A phenylalanine on a beta strand marks one edge of this site on the beta subunit of DNA polymerase III, from a mine drainage metagenome. The starting binder, with 63 residues, lays strands along the target's strands and a helix between them. Nothing here was measured: every structure and outcome is a prediction.

Target: MAQNDVRYYLNGLRIEFMNKHMRAVATDGHRLALGEIEIISSEGIQEGMGVIVPRKGILELERLITDEEREIRIAFGANHLKIDLGELVITSKLVEGRFPDYQSVIPKEGQHRLVIERERLKLALSRAAILVNEKVRGVRLCFESEGLRVIGHNTEQEEAEDLVEVSYSGESFEVGFNVSYLLDVMNAMEDQEIQLLINDPNSSCLIDSVKNINYRYVIMPMRL

Starting binder: MIEITIRIQKDKEDPDKLRIIIKRRDKDHVITIEFLVPKSELKSNKSIIKYSMLFLIFVSKNN

Each design is compared with the working design, the best so far. Substitutions are always in the binder, and the residues they touch are the target's.

## Design 1

Q: Thr32 to Ile changes a strand residue backbone-bonded to target Glu43. In the helix, Ser47 to Leu replaces a residue grazing Glu62, and Ile48 to Leu one resting on Gly35, Glu36 and Ile37. Does the binder hold on any differently?

A: Yes, its predicted hold is far better, and this becomes the working design. Ile32 adds packing against target Glu43, Leu48 extends to Tyr215, and Leu47 brushes that ring. Extra nonpolar contact may explain the gain, though no substitution is isolated.

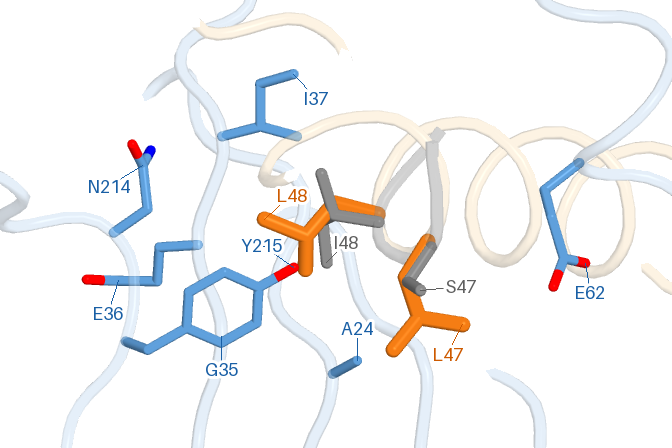
Binder Ile48 to Leu and Ser47 to Leu near target Ile37 and Tyr215, with old side chains gray, new ones orange and target residues blue. In every panel, a dashed line is a polar contact in that particular model; only those that persist from model to model count as bonds in the text.

## Design 2

Q: Ile6 to Thr and Ile8 to Tyr alter the strand paired with target Ile72 and Arg70. Phe55 to Thr and Phe58 to Trp replace rings touching Ile15 and Met22, and Val51 and Leu94, respectively. Do they help, hurt or neither?

A: They hurt badly in the prediction, which finds no reliable placement for the binder. Putting threonine in two hydrophobic positions is a plausible cause, but the bulkier rings could also contribute.

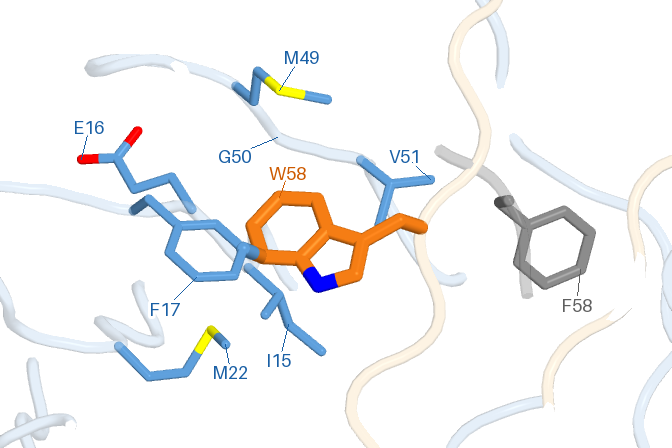
Binder Phe58 to Trp, with target Ile15, Met22 and Val51.

## Design 3

Q: Lys46 hydrogen-bonds to the backbone of target Ile65, while Leu54 touches Ile15 and Leu61. Is binding weaker or stronger with Lys46 to Arg and Leu54 to Phe?

A: Much weaker, as modelled. The binder shifts, Arg46 pairs with target Asp191, and Phe54 keeps only Leu61. Binder Glu3 loses its salt bridge to target Arg73. The rearrangement obscures which substitution is responsible.

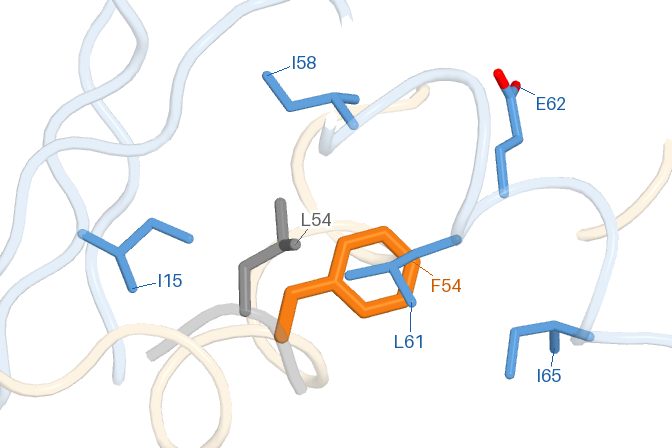
Binder Leu54 to Phe beside target Ile15 and Leu61.

## Design 4

Q: Leu47 to Lys and Ser52 to Gly replace residues that barely reach the target. Lys50 to Ala removes a salt bridge with Glu62, and Phe58 to Leu shrinks a side chain among Val51, Val53, Leu81 and Leu94. Does the binder attach better?

A: Yes, it is predicted to attach better, and all four carry forward. Lys47 touches target Glu62 and hydrogen-bonds to Asn4, Ala50 sits against Leu61, and Leu58 retains both valines and Leu94. The new lysine may compensate for the old one beside this acidic residue.

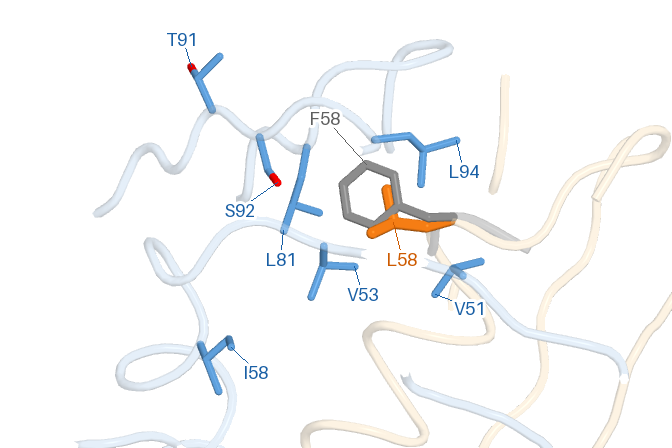
Binder Phe58 to Leu among target Val51, Val53 and Leu94.

## Design 5

Q: Leu48 lies against target Ile37 and Tyr215, and Tyr51 against Leu13, Ile15, Ala24 and Ile58. How would Leu48 to Phe and Tyr51 to Ile change the interaction?

A: They would greatly weaken it, according to the prediction. Phe48 keeps the same partners, but Ile51 no longer reaches target Ala24, and neighboring binder residues lose contacts. A ring may crowd position 48, and isoleucine, branched near the backbone, may fit poorly at 51.

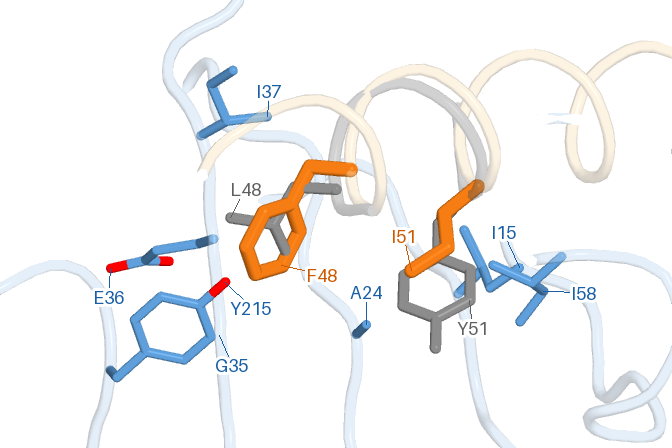
Binder Leu48 to Phe and Tyr51 to Ile near target Ile15, Ala24 and Tyr215.

## Design 6

Q: Ile2 pairs with and leans on target Phe76. Asn45 touches Ile37 and hydrogen-bonds to Asn214. If we swap in Ile2 to Glu and Asn45 to Leu, does the hold change?

A: Yes, the computed hold improves, making this the working design. Glu2 preserves the strand pairing, which depends on backbone atoms. Leu45 rests on target Ile37 and Asn214, while binder Ile4 and Ile6 gain contact with Ile74. Leucine may suit its nonpolar neighbor better, although the two substitutions share the credit.

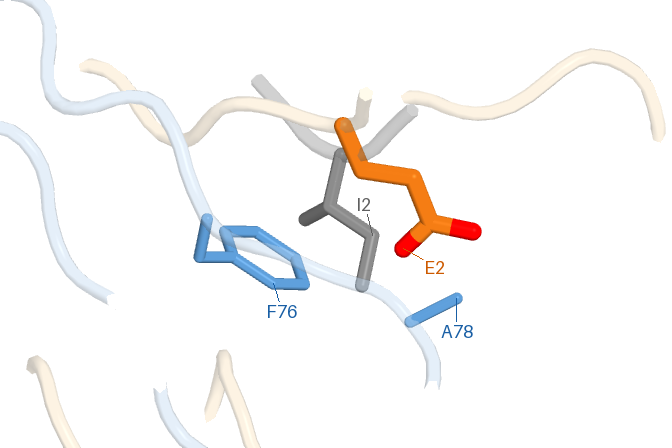
Binder Ile2 to Glu beside target Phe76.

## Design 7

Q: Ile6 touches target Ile72 and Ile74, Arg24 touches Phe76, Ile32 touches Glu43, and Leu36 touches Ile40. How do Ile6 to Glu, Arg24 to Tyr, Ile32 to Asn and Leu36 to Val rate?

A: They hurt predicted binding severely, leaving no trustworthy pose. A charge facing two target isoleucines would be costly to bury, which makes Glu6 a suspect.

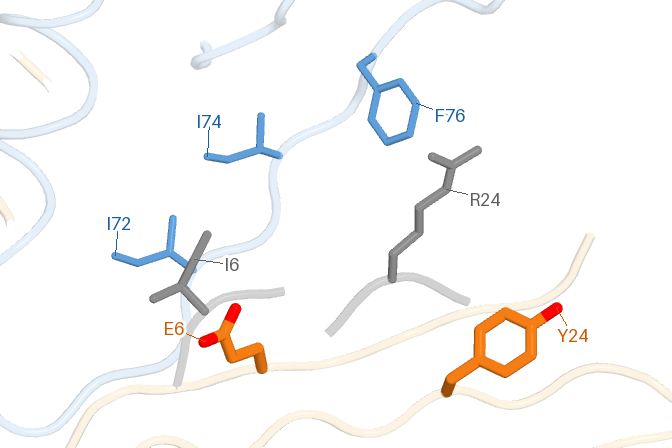
Binder Ile6 to Glu and Arg24 to Tyr, overlaid on the earlier pose near target Ile72, Ile74 and Phe76.

## Design 8

Q: Glu2 to Phe, Ile6 to Phe and Leu58 to Tyr replace side chains touching target Phe76, Ile74 and Val53, respectively. Weaker or stronger?

A: Neither, in the prediction, so the working design stays. Phe2 adds target Leu81, Phe6 turns to Leu64 and Ile65, and Tyr58 reaches Pro54, Leu81 and Leu94. The rings seem to find room, but lost packing on Ile74 may offset their gains.

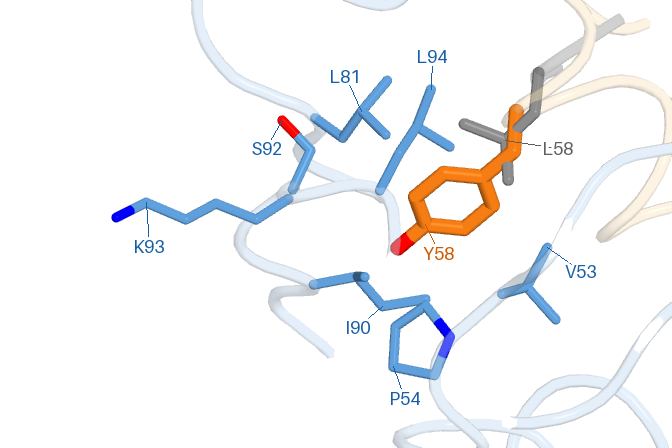
Binder Leu58 to Tyr among target Val53, Pro54 and Leu94.

## Design 9

Q: Glu2 to Ile restores the original residue beside target Phe76, and Val37 to Ile enlarges one that only skims the target's Ile37. Does the binder attach better than before?

A: No, it is expected to attach less well. Both positions keep their contacts, although binder Ile4 loses target Ile74 and binder Arg24 loses Phe76. Design 8 loses those too without a penalty, so the contacts leave this result unexplained.

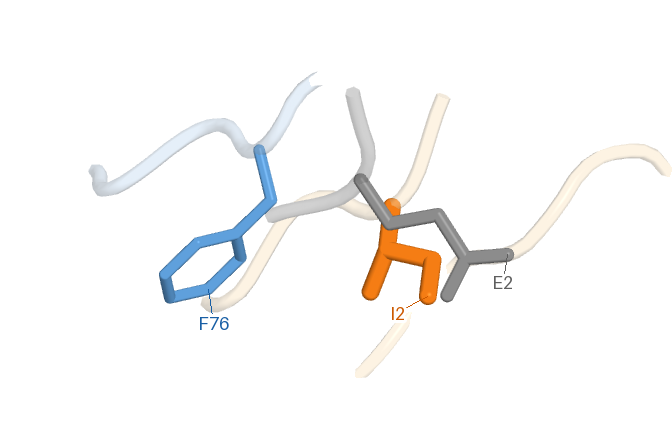
Binder Glu2 to Ile against target Phe76.

## Design 10

Q: Lys10 touches target Glu69, Ile33 touches Ile39 and Ile45, Leu48 touches Ile37 and Tyr215, and Phe55 touches Ile15 and Met49. What would Lys10 to Val, Ile33 to Gln, Leu48 to Tyr and Phe55 to Trp do?

A: They would sharply weaken the modelled interaction. The binder moves: Tyr48 hydrogen-bonds to the backbone of target Ala24 and Gly35, and Trp55 leaves its hydrophobic partners for Asp28. Larger rings may force the helix aside, and the new hydrogen bonds apparently cannot compensate.

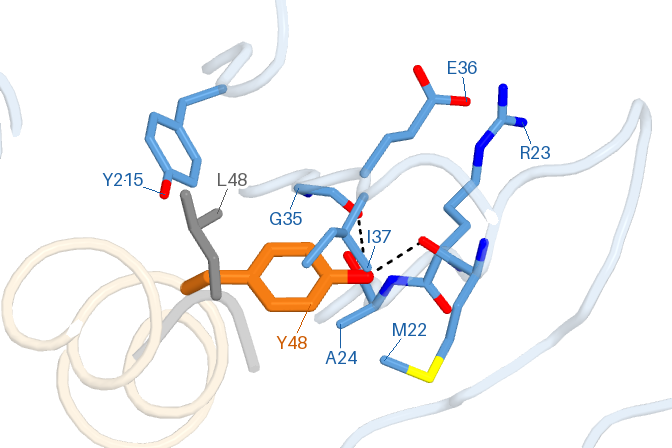
Binder Leu48 to Tyr near target Ala24, Gly35 and Tyr215, with the old binder overlaid on the new pose.

## Design 11

Q: Gln9 grazes target Glu69, Ile31 rests on Gly44, and Tyr51 sits among Leu13, Ile15, Ala24 and Ile58. With Gln9 to Arg, Ile31 to Thr and Tyr51 to Leu, is the hold any different?

A: Not really; the prediction is much as before, and none is kept. Arg9 hydrogen-bonds to the backbone of target Arg70, while Thr31 hardly makes contact. Leu51 retains all but Ala24, suggesting that this hydrophobic patch does not require a ring.

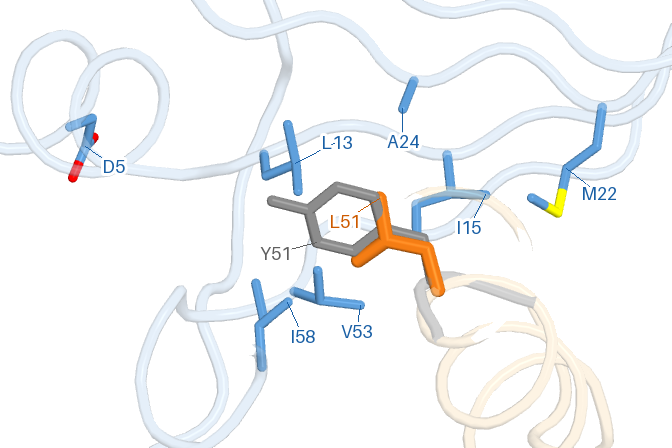
Binder Tyr51 to Leu among target Leu13, Ile15 and Ile58.

## Design 12

Q: Glu3 forms a salt bridge with target Arg73, Ile4 touches Ile74 and Phe76, Lys46 bonds to Ile65, and Leu54 touches Val53 and Leu61. Are Glu3 to Asn, Ile4 to Lys, Lys46 to Arg and Leu54 to Glu helpful, harmful or neutral?

A: Very harmful, as computed, and the binder's position becomes uncertain. The likely problem is placing two charges against greasy surfaces while removing a salt bridge.

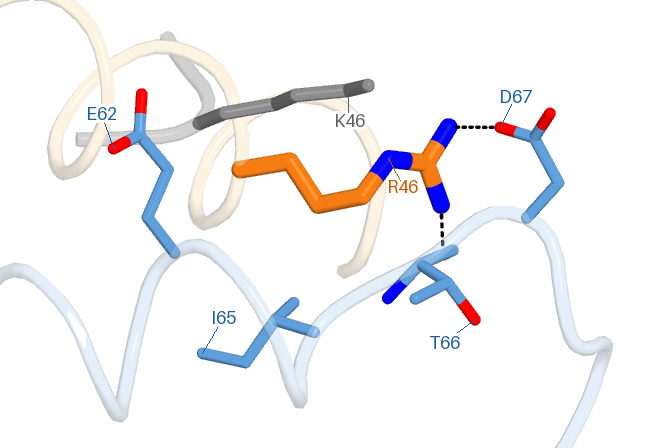
Binder Lys46 to Arg near target Glu62 and Ile65.

## Design 13

Q: Leu42 lies on target Thr66 and Asp67, and Leu54 on Val53 and Leu61. Is the binder weaker or stronger with Leu42 to Phe and Leu54 to Phe?

A: Neither; predicted binding is about level, and the working design stands. Phe42 adds target Ile65, and Phe54 adds Gly57 and Ile58. Phenylalanine can apparently fit at 54, so its setback in design 3 probably depends on context.

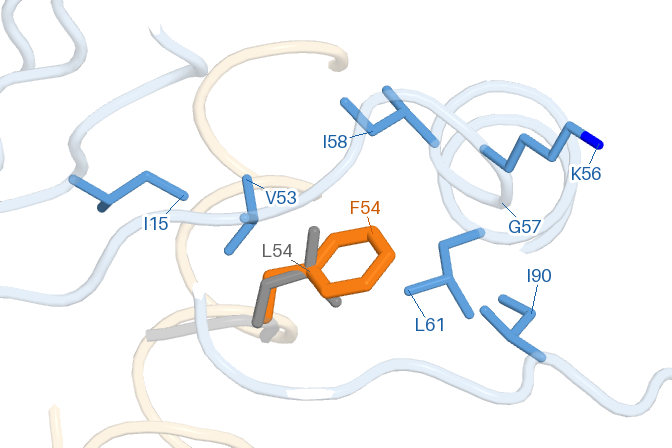
Binder Leu54 to Phe beside target Val53, Ile58 and Leu61.

## Design 14

Q: Val30 to Leu changes a residue brushing target Glu43. Tyr51 to Arg replaces the ring on Leu13, Ile15, Ala24 and Ile58, and Leu54 to Ile alters the contact with Val53 and Leu61. Is attachment better?

A: No, the predicted attachment is poorer. Leu30 remains peripheral and Ile54 adds target Ile58, but Arg51 keeps only Leu13 and Ile15. Its charge probably suits this nonpolar patch badly.

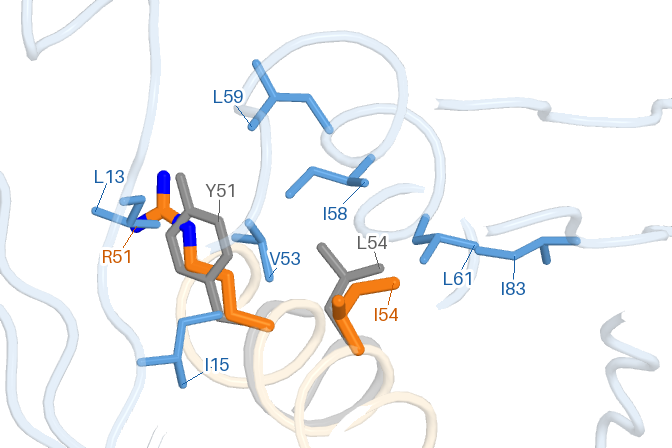
Binder Tyr51 to Arg and Leu54 to Ile near target Leu13, Ile15 and Leu61.

## Design 15

Q: Ile20 scarcely reaches target Ile65, Leu48 spans Ile37 and Tyr215, and Tyr51 covers the Ile15 patch. How would Ile20 to Met, Leu48 to Ile and Tyr51 to Val affect binding?

A: They are expected to weaken it. Met20 settles on target Ile65, but Ile48 trades Tyr215 for Ala24, which Val51 cannot reach. Both helix substitutions branch near the backbone, a shape that generally suits helices less well than leucine does.

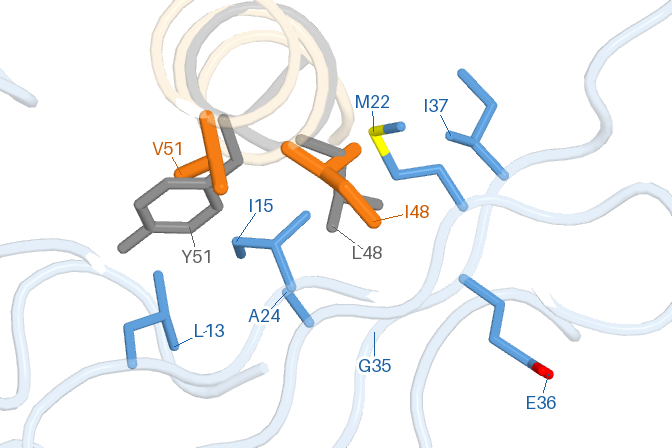
Binder Leu48 to Ile and Tyr51 to Val near target Ile15, Ala24 and Ile37.

## Design 16

Q: Glu34 pairs with target Ile40 and Ser41, Lys46 bonds to Ile65, and Leu58 touches Val51 and Val53. Do Glu34 to Gln, Lys46 to Arg and Leu58 to Phe alter the hold?

A: Not appreciably, in the prediction. Gln34 preserves the backbone pairing, Arg46 lies on target Glu62 and Ile65, and Phe58 adds Leu94. Hydrogen bonds lost at 34 and 46 may balance the added packing. Arginine alone is therefore unlikely to explain designs 3 and 12.

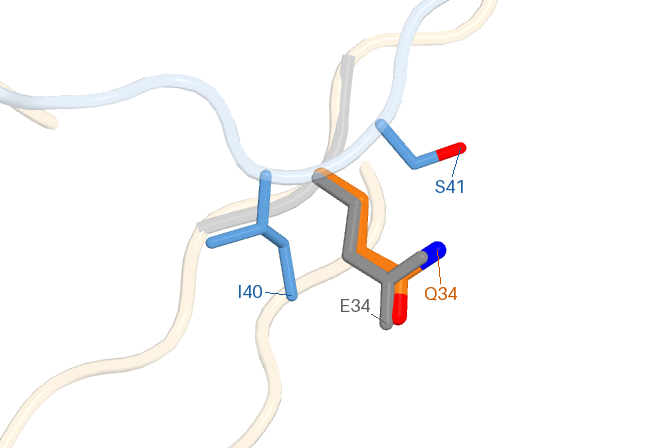
Binder Glu34 to Gln beside target Ile40 and Ser41.

## What this target wants

The best overall is design 6, which also carries the substitutions of designs 1 and 4. It is predicted to bind far better than the start, with a confidently modelled interface.

Final binder: MEEITIRIQKDKEDPDKLRIIIKRRDKDHVIIIEFLVPKSELKSLKKLIAYGMLFLILVSKNN

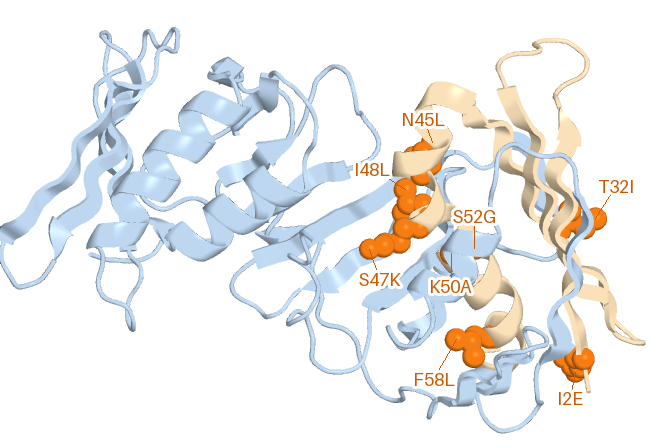
The final complex, with the target pale blue, the binder pale orange and side chains that differ from the start as orange spheres.

The predictions favor two paired binder strands, one along target Arg70 to Phe76 and one along Ile40 to Glu43. They favor hydrophobic side chains at binder positions 4, 6 and 33, with Glu3 and Arg7 answering the charges of target Arg73 and Glu71. Position 2 accepts glutamate.

On the binder's helix, they favor leucine at 45 and 48 against target Ile37, lysine at 47 near Glu62, tyrosine or leucine at 51, and phenylalanine at 55 against Ile15. Position 54 takes leucine or phenylalanine, and 58 takes either of these or tyrosine.

They disfavor charges at binder positions 4, 6, 51 and 54, rings at 48, isoleucine or valine at 51, and threonine or tryptophan at 55. Because every design combines substitutions, each of these preferences remains an inference.